# Pairing a strand and covering a greasy surface

How does a small protein cover a hydrophobic surface while satisfying the polar groups around it? On the cyclic diguanosine monophosphate-binding protein from Aliivibrio, the site combines leucine-rich patches, loops and an exposed strand edge. Burying the leucines is favorable, but displacing water from backbone has a cost unless new hydrogen bonds replace the old.

Target sequence: MIERRKFSRVVYQANVALLKGNEQWNGSLMDLSLHGLLVGIDDECTLESNEQLTVDFTLNESDIHITTECSIVKRKNNTLRLCIHHIGIDSISHLKRLIELNVGNSDLLLRQLSELTEPT

Starting minibinder, 85 residues: SNYKEVQVRIAEFQVKEFKKEAEKIEKKLSKKFDVELEVVKDKNGKYYVSFIYDSDDPILQKIAEKLVKYFLNLAIAYALLALLQ

The binder's first strand pairs with the target's strand edge, its second helix lies across the hydrophobic surface, and its first helix adds contacts alongside. All structures and binding outcomes here are computational estimates, and none has been measured. Each candidate alters the best design so far, and residues belong to the binder unless identified as the target's.

## The paired strand and the second helix

The first candidate combines Tyr3→Asn, Gln7→Glu and Ile76→Leu, and is predicted to impair binding severely. Originally, Tyr3 rests on target Phe7, Gln7 hydrogen-bonds to target Arg9, and Ile76 meets target Ala14 and Leu59. The variant cannot be placed reliably, so its contacts offer no explanation.

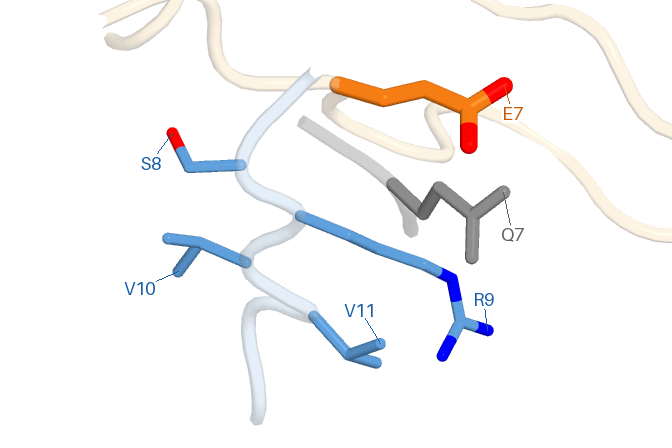
Gln7→Glu overlaid on the earlier pose near target Arg9 and Val11, with the old side chain gray, the new one orange and target residues blue. Throughout, dashed lines are the polar contacts of just the one model drawn; only those that persist from model to model count as bonds in the text.

With Leu83→Gln, near the end of the second helix, the modelled interface improves. Leucine lies against target Leu34 and Gly36, whereas glutamine hydrogen-bonds to the backbone of target Ser33 and Gly36 and touches target Ile84. Its amide probably satisfies polar groups that leucine can only cover. This change carries forward.

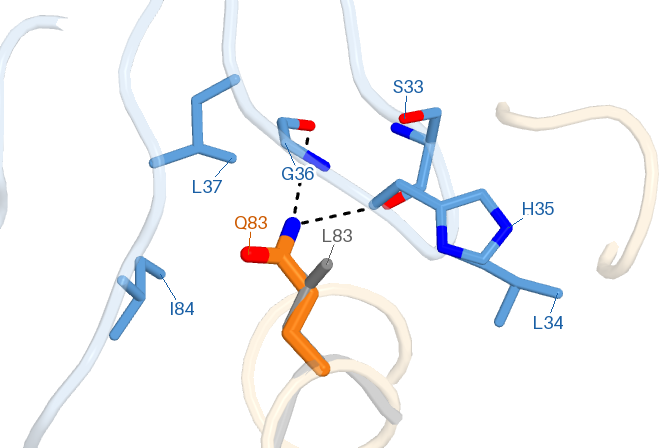
Leu83→Gln beside target Ser33, Leu34, Gly36 and Ile84.

Gln14→Met and Asn73→Glu together are predicted to improve binding. In the first helix, Met14 grazes target Leu32, where glutamine had no lasting contact. In the second, Glu73 keeps asparagine's contact with target Leu59 and its hydrogen bond to the backbone of target Asn60, adding another to that of target Glu61. Either change could be responsible, and both are kept.

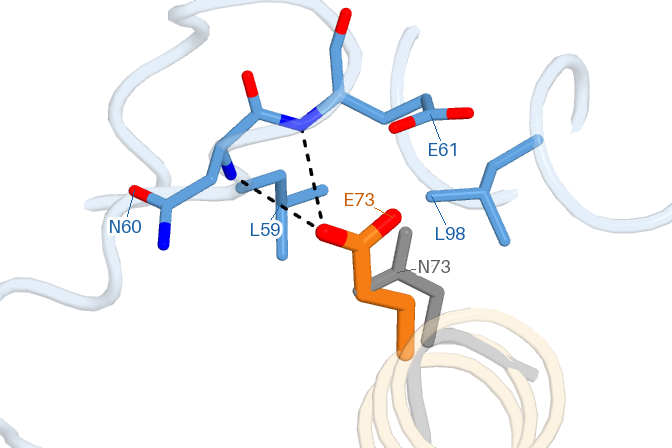
Asn73→Glu beside target Leu59, Asn60 and Glu61.

Next come Gln7→Trp and Glu21→Lys, and the modelled interface deteriorates. Tryptophan preserves the strand pairing but gives up glutamine's hydrogen bond to target Arg9. Position 21, in the first helix, only skims the target in either form. That makes the lost bond a plausible cause, although this pair cannot establish it.

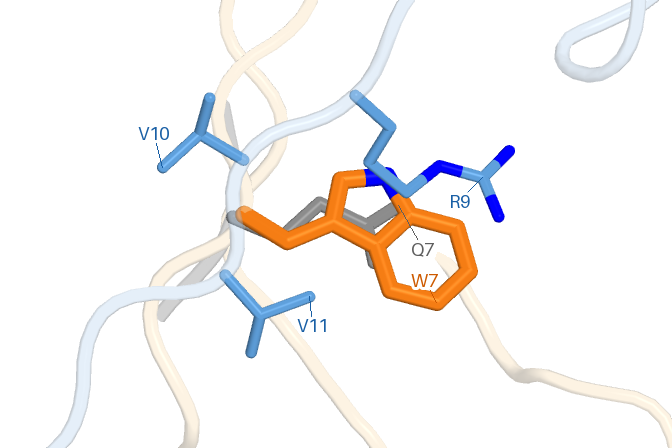
Gln7→Trp beside target Arg9, Val10 and Val11.

A candidate carrying Lys4→His, Lys28→His and Glu73→Trp is predicted to improve binding. On the first strand, His4 turns a faint contact into a hydrogen bond with target Ser8, and backbone pairing extends nearby. On the first helix, His28 stays against target Leu110 and adds a hydrogen bond to target Ser114.

Trp73 trades glutamate's bonds to the loop for packing against target Phe57, Thr58, Leu59 and Leu98, a largely nonpolar patch that should suit a broad indole ring. The contributions cannot be separated here, and all three changes enter the best design so far.

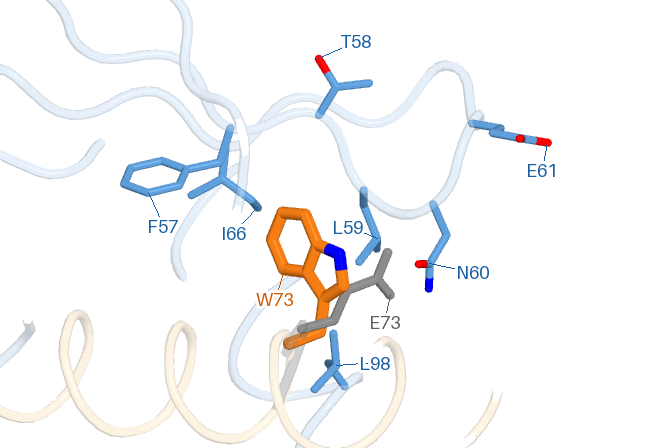
Glu73→Trp among target Phe57, Thr58, Leu59 and Leu98.

## The hydrophobic face and the strands beside it

With Tyr48→Pro, Ala79→Ile and Leu80→Phe, the modelled interface deteriorates sharply. Beforehand, Tyr48 touches target Val11, Ala79 meets target Leu32, and Leu80 nestles among target Leu37, Phe57, Thr68 and Leu95. No dependable arrangement emerges afterward. Proline could disrupt the third strand, or the larger side chains could crowd the second helix's contact surface.

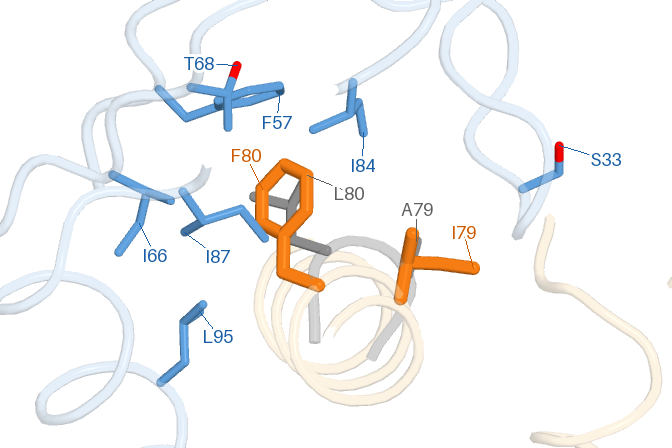
Leu80→Phe and Ala79→Ile with target Ser33, Phe57, Thr68 and Leu95.

Combining Lys32→Arg, Tyr70→Arg and Ala79→Ile is predicted to impair binding. Arg32 retains a hydrogen bond to target Thr117, Arg70 keeps tyrosine's contacts with target Asn102 and Leu109, and Ile79 reaches target Ser33 as well as target Leu32. These local contacts do not explain the decline, though others disappear, including that of Met14 with target Leu32.

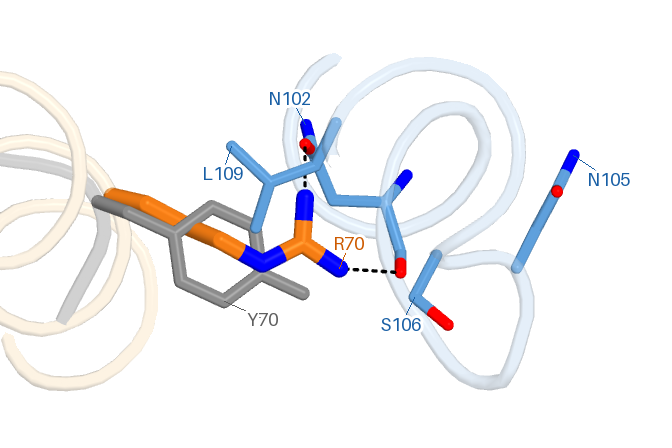
Tyr70→Arg near target Asn102, Ser106 and Leu109.

Trp73→Glu, made alone, causes the modelled interface to deteriorate greatly. Glutamate recovers a hydrogen bond to the backbone of target Asn60 but loses the ring's contacts with target Phe57, Thr58 and Leu98. This comparison isolates position 73 and suggests that covering the patch is worth more than bonding to the loop. Placing a charge beside those nonpolar groups may add to the cost.

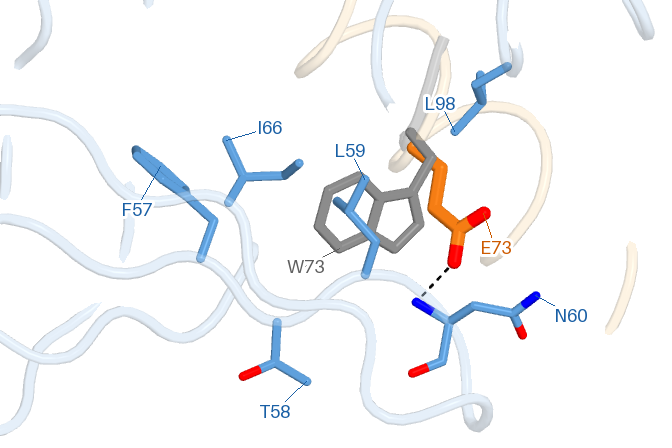
Trp73→Glu among target Phe57, Leu59, Asn60 and Leu98.

On its own, Gln7→Trp is predicted to impair binding. Backbone pairing with target Val10 and Tyr12 survives, as does packing against target Arg9 and Val11, but the hydrogen bond to that arginine vanishes again. Glutamine's amide oxygen can accept a bond from arginine, and tryptophan has no equivalent atom. A new salt bridge from Glu5 to target Arg9 apparently fails to compensate.

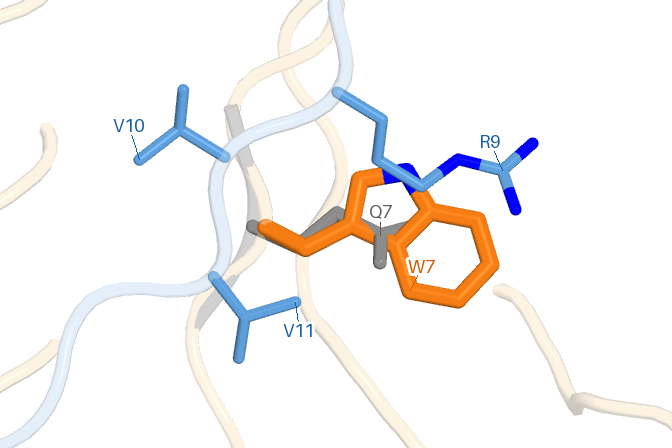
Gln7→Trp alongside target Arg9, Val10 and Val11.

When Val8→Leu accompanies Leu80→Asn, the modelled interface deteriorates severely. Val8, on the first strand, only brushes target Tyr12, while Leu80 occupies the pocket around target Phe57 and Leu95. Burying an amide there would probably be costly. However, the variant has no trustworthy placement, and the larger residue at position 8 may also matter.

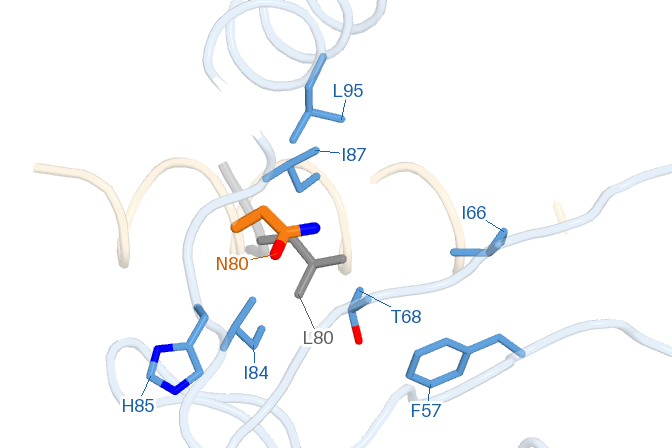
Leu80→Asn among target Phe57, Ile66, Thr68 and Leu95.

The pairing of Gln7→Glu with Trp73→Phe is predicted to impair binding. Glu7 replaces the hydrogen bond to target Arg9 with a salt bridge and preserves strand pairing. Phe73 still reaches target Leu59 and Leu98 but loses target Phe57 and Thr58. The smaller ring may cover too little of the patch, although its effect is entangled with that of Glu7.

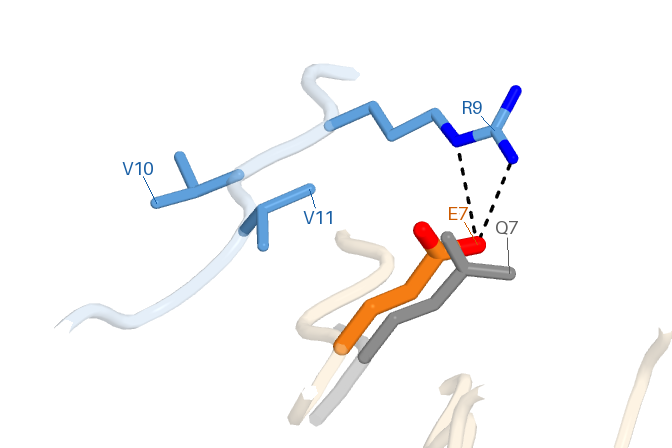
Gln7→Glu next to target Arg9, Val10 and Val11.

## The flanking loops and target helices

With Ala82→Ile, near the second helix's end, the modelled interface deteriorates. Isoleucine settles against target Leu34, which alanine scarcely reaches. Elsewhere, Asn2 loses its hydrogen bond to the backbone of target Lys6, Asp54 loses its salt bridge to target Arg5, and Ala77 exchanges target Leu95 for target Leu98. The added bulk may shift the whole binder slightly, so that a local gain costs contacts farther away.

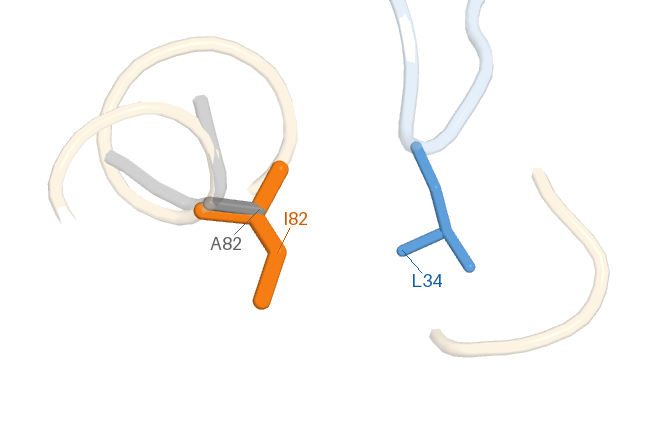
Ala82→Ile beside target Leu34.

Glu17→Asp plus Leu67→Phe is predicted to impair binding greatly. Glu17, on the first helix, lies against target Val103, while Leu67, on the second, lightly contacts target Leu109 and Leu113. Aspartate has less reach and phenylalanine needs more room, but without a reliable model of the complex, either explanation is conjecture.

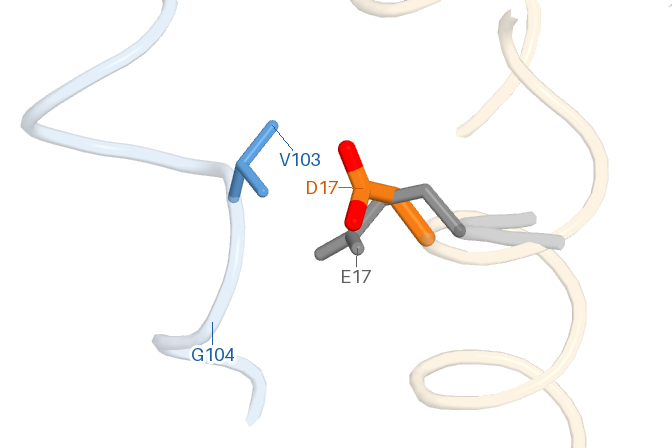
Glu17→Asp near target Val103 and Gly104.

For Ala11→Ile, Asp54→Gly and Leu74→Ala together, the modelled interface deteriorates sharply. Ile11, in a loop, keeps alanine's contact with target Leu32 and adds target Ser33. Gly54 removes the third strand's salt bridge to target Arg5, and Ala74 gives up leucine's packing against target Ile99, merely grazing target Val103. These losses may outweigh the added contact, but no single change can be blamed.

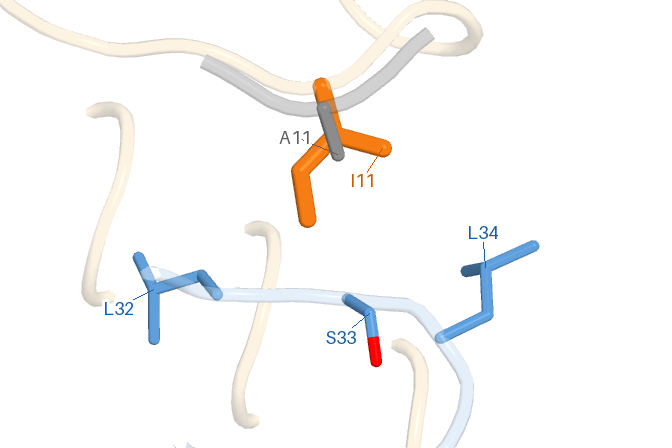
Ala11→Ile beside target Leu32, Ser33 and Leu34.

Leu74→Gly by itself is predicted to impair binding. The contact with target Ile99 again disappears, leaving only a faint touch on target Val103. Glycine can also destabilize a helix, but the feature it shares with the alanine variant is lost hydrophobic reach, which suggests that leucine's length matters.

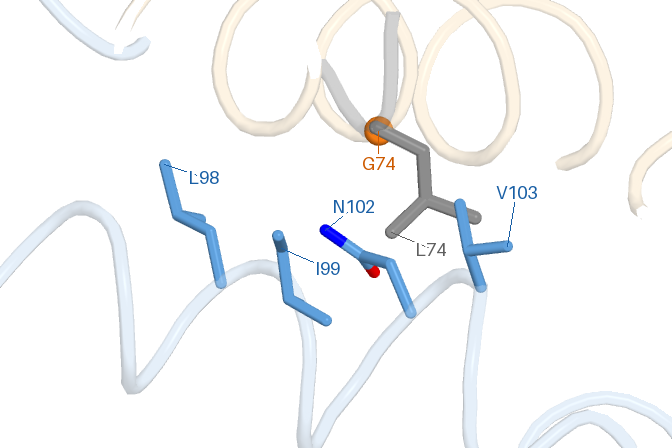
Leu74→Gly near target Ile99, Asn102 and Val103.

With Val6→Glu and Phe33→Glu, the modelled interface deteriorates severely. Val6, on the paired strand, normally rests against target Tyr12, and Phe33, in a loop, against target Thr117. Both changes put charge where nonpolar groups were packing, which could harm the interface or the binder's own fold. The variant's position is too uncertain to tell.

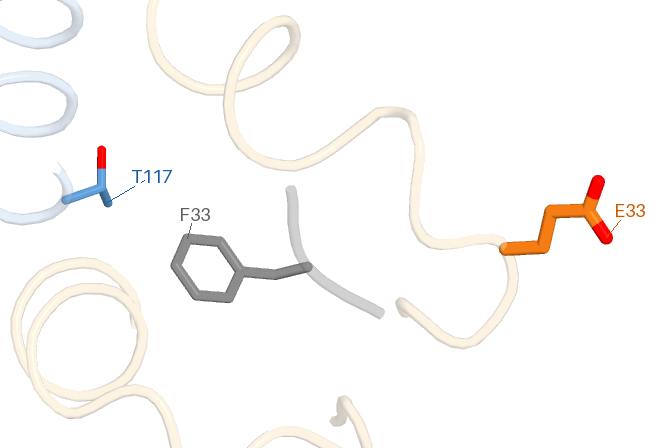
Phe33→Glu overlaid on the earlier pose beside target Thr117.

## The interface as a whole

The best design overall comes from the fifth candidate and is predicted to bind far better than the start. It carries Lys4→His, Gln14→Met, Lys28→His, Asn73→Trp (by way of glutamate) and Leu83→Gln.

Final sequence: SNYHEVQVRIAEFMVKEFKKEAEKIEKHLSKKFDVELEVVKDKNGKYYVSFIYDSDDPILQKIAEKLVKYFLWLAIAYALLAQLQ

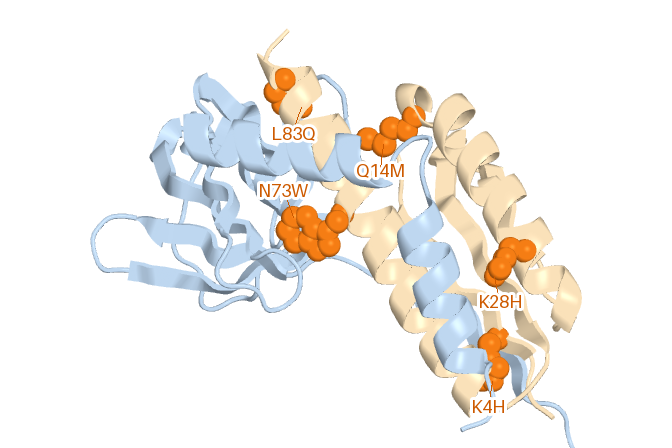
The final complex, with the target pale blue, the binder pale orange and side chains that differ from the start shown as orange spheres.

The predictions favor a second helix with a well-fitted hydrophobic face: a broad tryptophan at 73 over target Phe57, Leu59 and Leu98, and leucine at 74 against target Ile99. Where that helix meets loop backbone, they favor glutamine at 83. On the paired strand, they prefer glutamine to tryptophan at 7, probably for its bond to target Arg9. Single changes support each of these choices, as well as keeping a small alanine at 82.

Support for leucine at 80, nonpolar residues at 6 and 33, methionine at 14 and hydrogen-bonding histidines at 4 and 28 is less direct, since those positions change only in combinations. The predictions argue against shrinking the hydrophobic anchors, making them polar or charged, and adding bulk merely to gain a contact. They favor nonpolar side chains sized to the target's greasy patches, with hydrogen-bonding partners wherever its backbone and polar groups are exposed.